Interviewer: The target is a VapC toxin family PIN domain ribonuclease from Actinomycetota: MKAVVDASVAVSLMLNPSLRAISAQLAGYDSLHAPGHFDVECTSAFRKAMLRGSLTFEQFGRLALAVPLFPVRRHLIGDLVPRMVEISRNSTMYDAAYIALAEGLSADLISSDQRLRSVPGLRCRVLQLPANQT

The starting minibinder is: SKLTPKENEKLYMKTMIQLTETIDILAYLEKNKPKDGSNYEEWDKAFQKALRDEKALIKIAKILQ

Designer: Every structure and every effect on binding here is a computed prediction, not a measurement.

Interviewer: The first mutant changes binder alanine 27 to tyrosine and glutamate 54 to aspartate. Ala27, in helix 1, rests against target Gln59, while Glu54, in helix 2, forms a salt bridge with target Arg62. Is it predicted to bind more tightly than the start?

Designer: No, predicted binding is far weaker, with no reliable placement on the target. Tyrosine may be too bulky there, but the two swaps can't be separated.

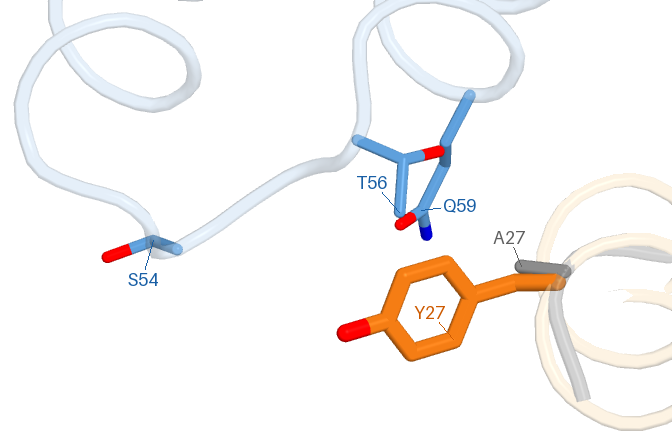
Alanine 27 to tyrosine, overlaid on the earlier pose, with the old side chain gray, the new one orange, and target Ser54, Thr56 and Gln59 blue. The close-ups each come from a single predicted structure, whose polar contacts are dashed; some don't hold up in repeat predictions, and the text doesn't count them.

Interviewer: In helix 1, binder Glu21 touches target Pro17. Does glutamate 21 to aspartate enhance predicted affinity?

Designer: Yes, and this becomes the running best. Asp21 forms a salt bridge with target Arg20, probably because the shorter side chain positions its carboxylate well for the arginine.

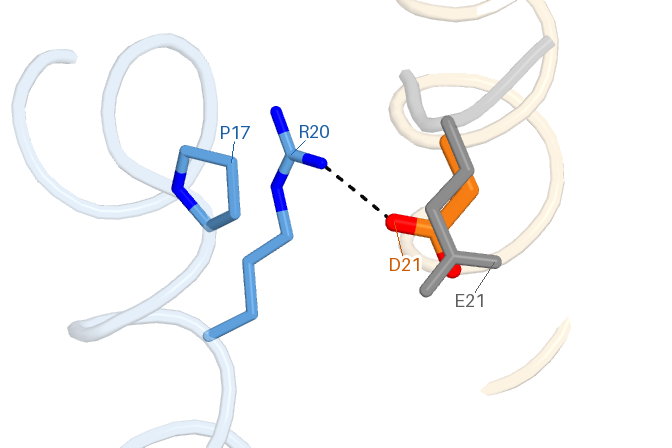
Glutamate 21 to aspartate, with target Pro17 and Arg20.

Interviewer: Binder Tyr12, in helix 1, lies against target Leu69 and Pro71 and hydrogen-bonds to the Leu69 backbone. Lys62, in helix 2, touches that leucine too. Do tyrosine 12 to valine and lysine 62 to phenylalanine weaken predicted binding?

Designer: Yes, they do. Val12 keeps only target Pro71, and Phe62 hardly reaches Leu69. Valine's side chain cannot make the hydrogen bond, which may contribute.

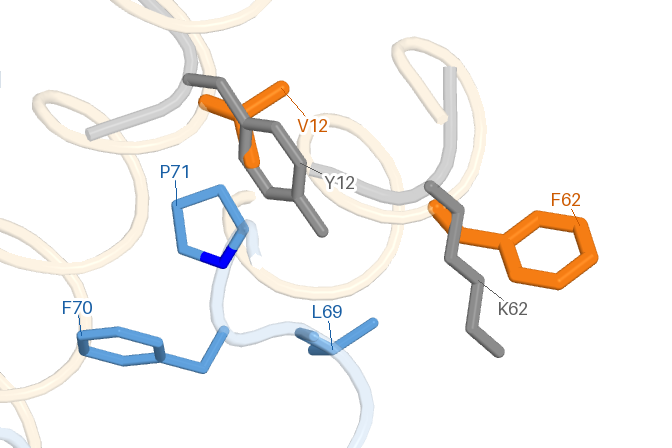
Tyrosine 12 to valine and lysine 62 to phenylalanine, with target Leu69, Phe70 and Pro71.

Interviewer: Binder Glu9, early in helix 1, grazes target Asp30 and Pro71. Would you expect glutamate 9 to tyrosine to destabilise the complex?

Designer: Yes, it is likely destabilised. Tyr9 settles against target Ser31, Leu32 and Pro71, but binder Ile17, Thr20 and Asp21 all lose target Arg20. That distant loss may outweigh the local gain.

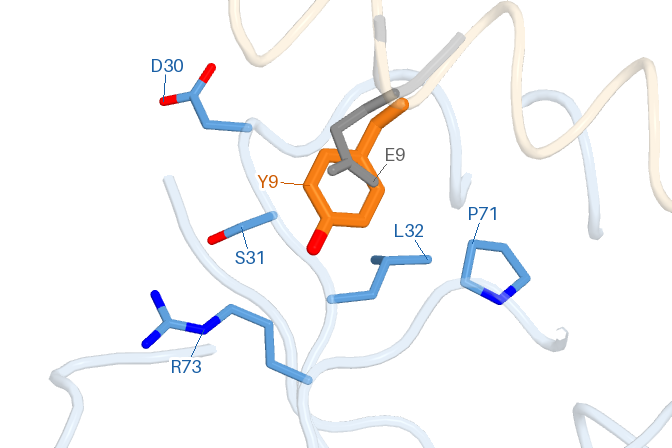
Glutamate 9 to tyrosine, with target Asp30, Ser31, Leu32 and Pro71.

Interviewer: Take tyrosine 12 to phenylalanine with aspartate 24 to tryptophan. Tyr12 bonds to the target's Leu69 backbone, and Asp24, in helix 1, pairs with target Arg20. Is modelled binding tighter than for the running best?

Designer: No, it is modelled as far weaker. Phe12 keeps the packing but loses the hydrogen bond. Trp24 trades the salt bridge for a bond to the target's Met14 backbone and contact with its Leu15, Pro17 and Leu55. Either lost polar interaction could matter.

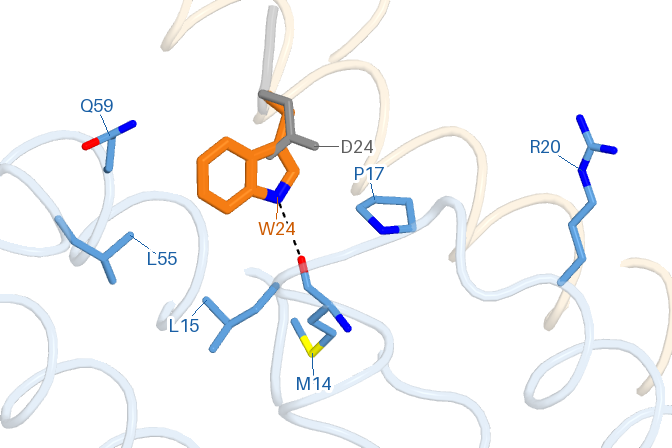
Aspartate 24 to tryptophan, with target Met14, Leu15, Pro17, Arg20 and Leu55.

Interviewer: Binder Ala27 meets target Gln59, and Phe47, in helix 2, skims target Arg62. Do alanine 27 to lysine and phenylalanine 47 to serine enhance predicted affinity?

Designer: No, it is greatly diminished, and the binding arrangement is uncertain. Position 27 may need a small residue, or losing the phenylalanine may loosen the binder's own fold.

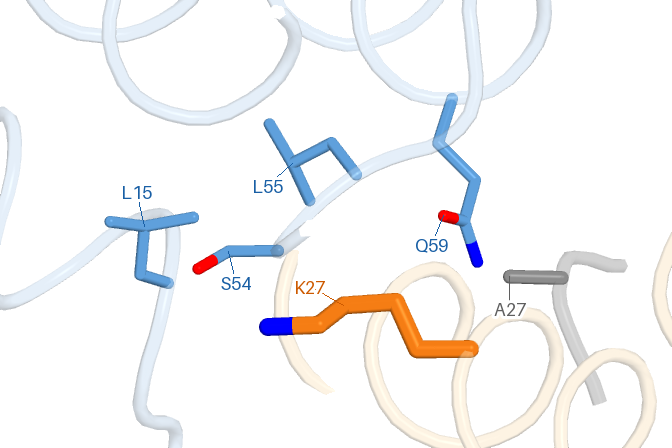
Alanine 27 to lysine, with target Leu15, Ser54, Leu55 and Gln59.

Interviewer: Binder Asp21 pairs with target Arg20. Does aspartate 21 to glutamine make a weaker predicted binder?

Designer: Yes, a weaker one. Gln21 leans on target Pro17, as glutamate did, and binder Ile17, Thr20 and Asp24 also lose target Arg20. The longer side chain seems poorly suited here.

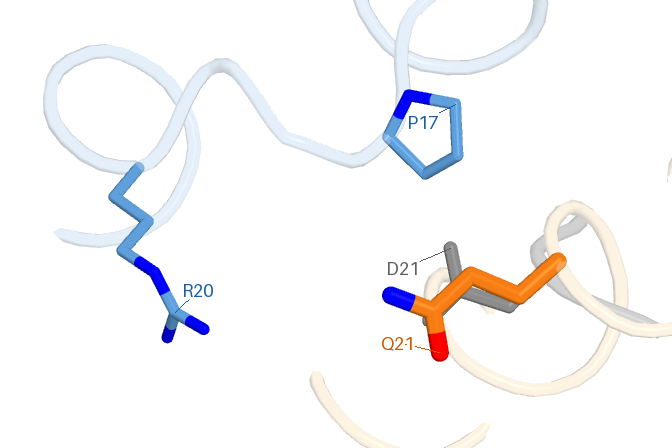
Aspartate 21 to glutamine, with target Pro17 and Arg20.

Interviewer: Binder Glu9 only brushes the target, while Tyr12 holds target Leu69 and Pro71. Would you expect glutamate 9 to methionine with tyrosine 12 to tryptophan to destabilise the complex?

Designer: No, it is likely stabilised, and both swaps join the running best. Met9 lies against target Ser31, Leu32 and Pro71. Trp12 keeps the backbone bond and contacts target Phe70 and Pro71. Adding nonpolar packing while preserving that bond plausibly helps, though neither swap can take sole credit.

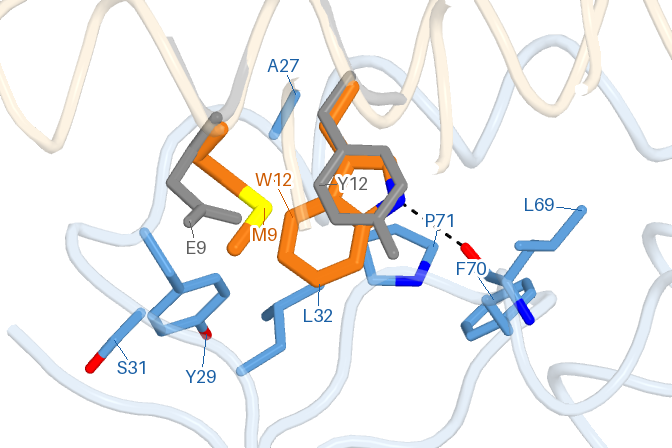
Glutamate 9 to methionine and tyrosine 12 to tryptophan, with target Ser31, Leu32, Leu69, Phe70 and Pro71.

Interviewer: Binder Lys31, late in helix 1, has no lasting contact with the target. Is the lysine 31 to glutamate mutant predicted to bind more tightly?

Designer: No, predicted binding is essentially unchanged, so lysine stays. Glu31 just grazes target Thr56, probably too peripheral for its charge to matter.

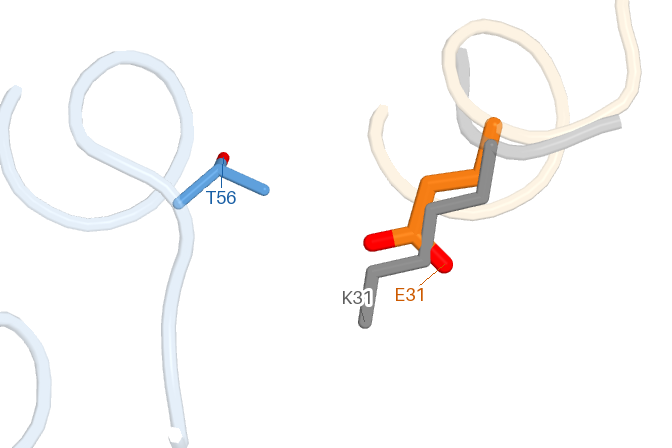
Lysine 31 to glutamate, with target Thr56.

Interviewer: In helix 1, binder Met16 nestles among target Ala66, Leu69, Phe70 and Pro71, and Leu19 brushes that patch. Do methionine 16 to arginine and leucine 19 to isoleucine enhance computed affinity?

Designer: No, it falls sharply, and no dependable complex emerges. Burying arginine's charge in a nonpolar patch is the likelier cause, although that swap isn't isolated.

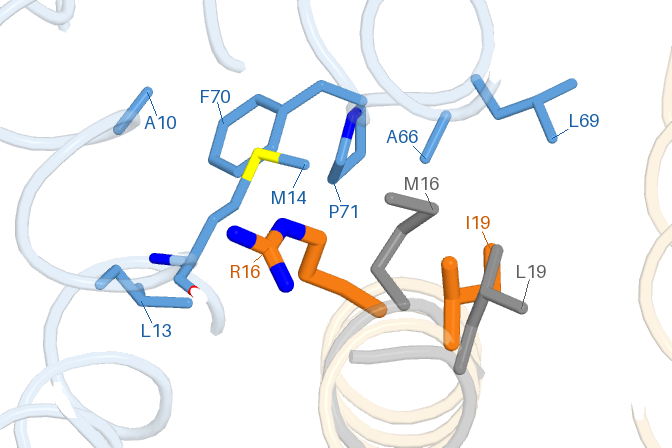
Methionine 16 to arginine and leucine 19 to isoleucine, overlaid on the earlier pose, with target Ala66, Leu69, Phe70 and Pro71.

Interviewer: Binder Trp12 bonds to the target's Leu69 backbone, and Thr20, midway along helix 1, touches target Met14. Do tryptophan 12 to histidine and threonine 20 to isoleucine weaken predicted binding?

Designer: No, they strengthen it, and both enter the running best. His12 retains the bond and touches target Pro71, while Ile20 contacts target Met14 and Arg20. Isoleucine may add useful nonpolar surface while histidine preserves the anchor, but their shares are unknown.

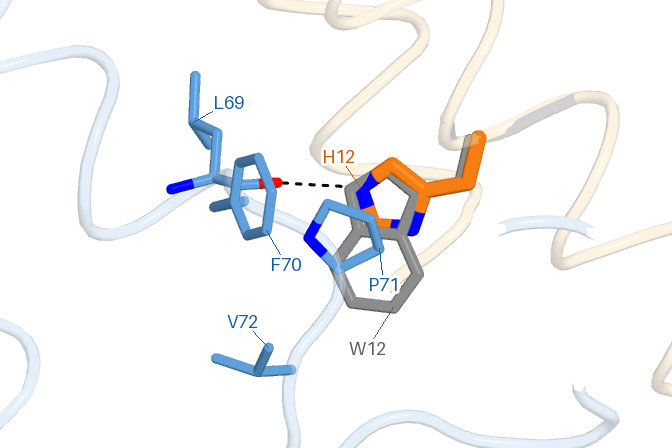
Tryptophan 12 to histidine, with target Leu69, Phe70 and Pro71.

Interviewer: Along helix 1, binder Ile17 rests on target Arg20 and Ser23, and Leu26 on target Arg62. Would you expect isoleucine 17 to valine with leucine 26 to phenylalanine to destabilise the complex?

Designer: Yes, it is likely destabilised. Val17 loses the arginine and scarcely reaches target Ser23, while Phe26 still meets Arg62. That suggests valine is too short, without clearing phenylalanine.

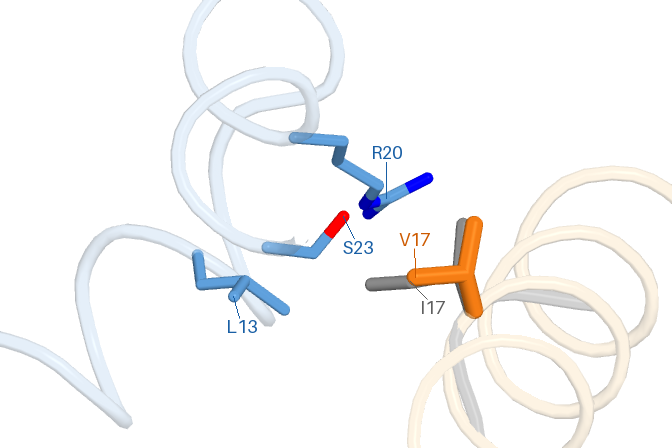
Isoleucine 17 to valine, with target Leu13, Arg20 and Ser23.

Interviewer: Binder Met16 now touches target Ala66, Leu69 and Phe70. Does methionine 16 to histidine tighten modelled binding?

Designer: No, it is essentially unchanged, and methionine stays. His16 contacts target Met14, Leu69, Phe70 and Pro71, and hydrogen-bonds to the Ala66 and Phe70 backbones. Those bonds may only repay the cost of burying a polar ring.

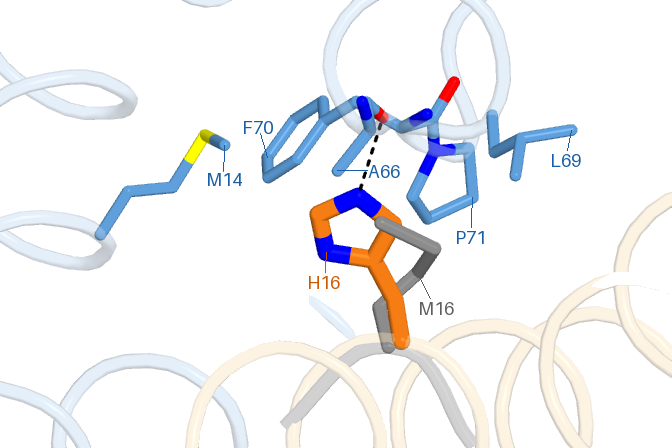
Methionine 16 to histidine, with target Met14, Ala66, Leu69, Phe70 and Pro71.

Interviewer: Binder Lys6, early in helix 1, lightly touches target Gly28 and Asp30, and Glu54 pairs with target Arg62. Do lysine 6 to glutamate and glutamate 54 to arginine enhance predicted affinity?

Designer: No, it is comparable, and neither is kept. Glu6 sits near target Asp30, and Arg54 lies against target Arg62. Both bring like charges together, so the original charges seem dispensable.

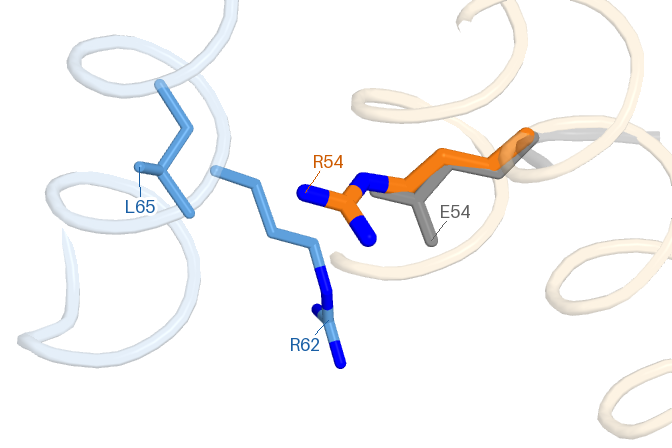
Glutamate 54 to arginine, with target Arg62 and Leu65.

Interviewer: Binder His12 bonds to the target's Leu69 backbone, beside the patch under Met16. Do histidine 12 to tyrosine and methionine 16 to phenylalanine weaken predicted binding?

Designer: No, it is about unchanged, and the running best stands. Tyr12 makes the same bond, and Phe16 covers the patch plus target Met14 and Pro71, while binder Met13 and Gln65 lose some packing. This looks like an equivalent way to fill the site.

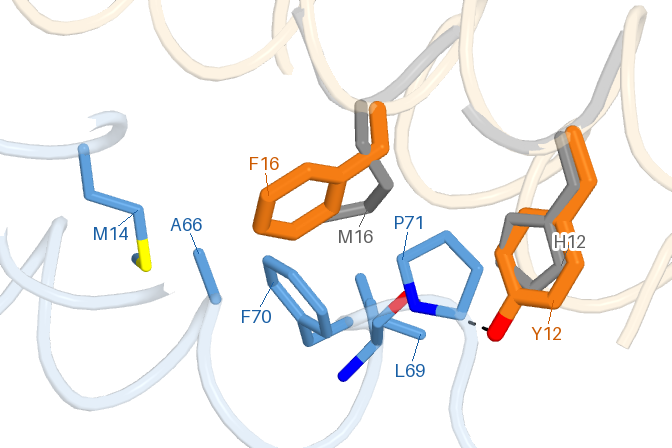
Histidine 12 to tyrosine and methionine 16 to phenylalanine, with target Met14, Ala66, Leu69, Phe70 and Pro71.

Interviewer: Binder Asp21 still has its salt bridge to target Arg20. Would you expect aspartate 21 to asparagine to destabilise the complex?

Designer: No, stability likely stays the same, and aspartate remains. Asn21 hydrogen-bonds to that arginine. Since glutamate and glutamine both fare worse than aspartate, length appears to matter more than charge.

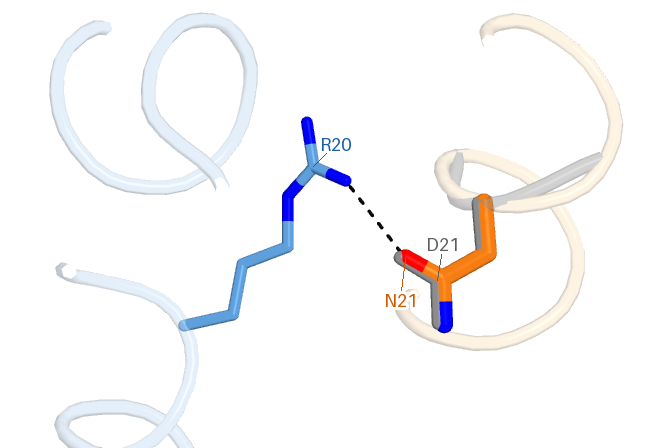
Aspartate 21 to asparagine, with target Arg20.

Interviewer: In helix 1, binder Lys10 touches target Ala27, and Leu26 lies along target Arg62. Do lysine 10 to arginine and leucine 26 to glutamate tighten predicted binding?

Designer: No, it is far weaker, with no trustworthy pose to inspect. Leucine's nonpolar packing may be worth more than a possible salt bridge, but either swap could be responsible.

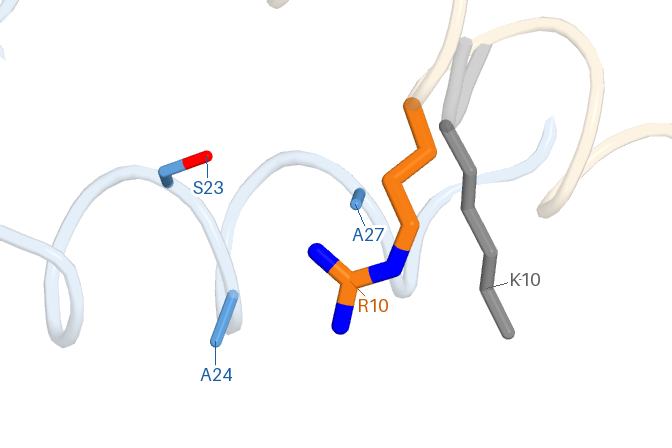
Lysine 10 to arginine, with target Ser23, Ala24 and Ala27.

Interviewer: Binder Met9 contacts target Ala27, Ser31, Leu32 and Pro71. Does methionine 9 to phenylalanine enhance computed affinity?

Designer: No, it is comparable, so methionine stays. Phe9 spreads over target Leu26, Ala27, Asp30, Leu32 and Pro71, while binder Met13 and Ile17 lose some contacts. The gains and losses may cancel.

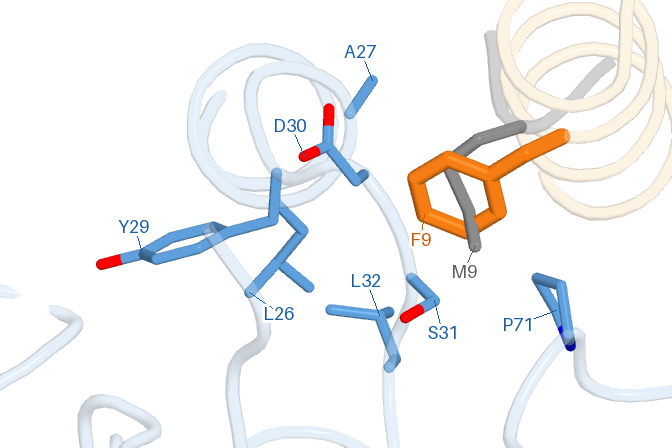
Methionine 9 to phenylalanine, with target Leu26, Ala27, Asp30, Leu32 and Pro71.

Interviewer: Binder Met9 fills that same site, and Glu30, late in helix 1, pairs with target Arg62. Do methionine 9 to isoleucine and glutamate 30 to tryptophan make a weaker predicted binder?

Designer: Yes, a weaker one. Ile9 gains target Asp30 but loses Pro71, and Trp30 exchanges the salt bridge for packing and a hydrogen bond with target Glu58. Either loss might explain it.

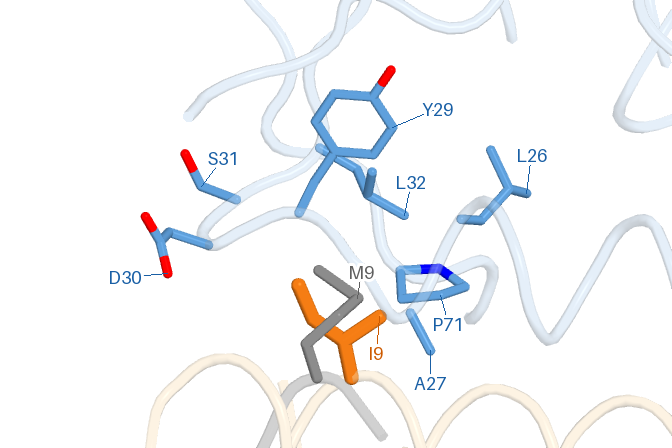
Methionine 9 to isoleucine, with target Ala27, Asp30, Ser31, Leu32 and Pro71.

Interviewer: Which design comes out best overall?

Designer: The one carrying Met9, His12, Ile20 and Asp21. Its predicted binding is far better than the start's, and its interface is confidently modelled: SKLTPKENMKLHMKTMIQLIDTIDILAYLEKNKPKDGSNYEEWDKAFQKALRDEKALIKIAKILQ

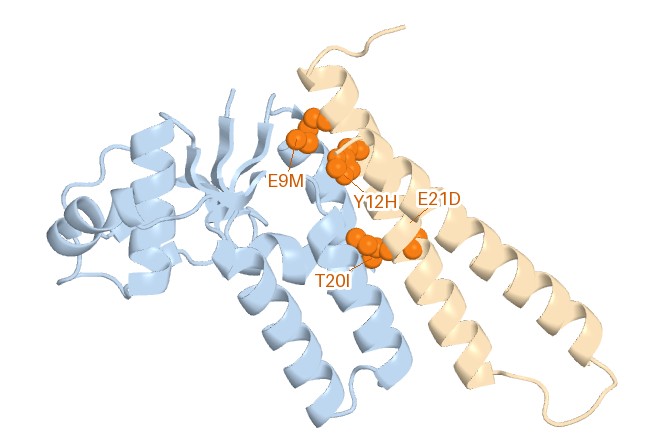
The whole final complex, with the target pale blue, the binder pale orange and the side chains that differ from the start as orange spheres.

Interviewer: What does this target want from a binder?

Designer: The predictions favor a largely nonpolar face on helix 1, with well-placed polar anchors. Around target Leu69 to Pro71, binder position 12 suits a ring that can donate a hydrogen bond to the backbone: histidine, tyrosine or tryptophan. Position 9 takes methionine or phenylalanine, and position 16 takes either of those or histidine. Around target Arg20, they favor isoleucines at binder positions 17 and 20, a short aspartate or asparagine at 21, and aspartate at 24. The best design also keeps binder Leu26 and Glu30 against target Arg62, and a small alanine at 27.

The predictions disfavor tyrosine at 9 and the longer glutamate or glutamine at 21. Paired swaps suggest, less firmly, avoiding arginine at 16, large residues at 27, loss of the hydrogen bond at 12, reduced nonpolar packing at 17 or 26, and tryptophan in place of the salt bridges at 24 or 30.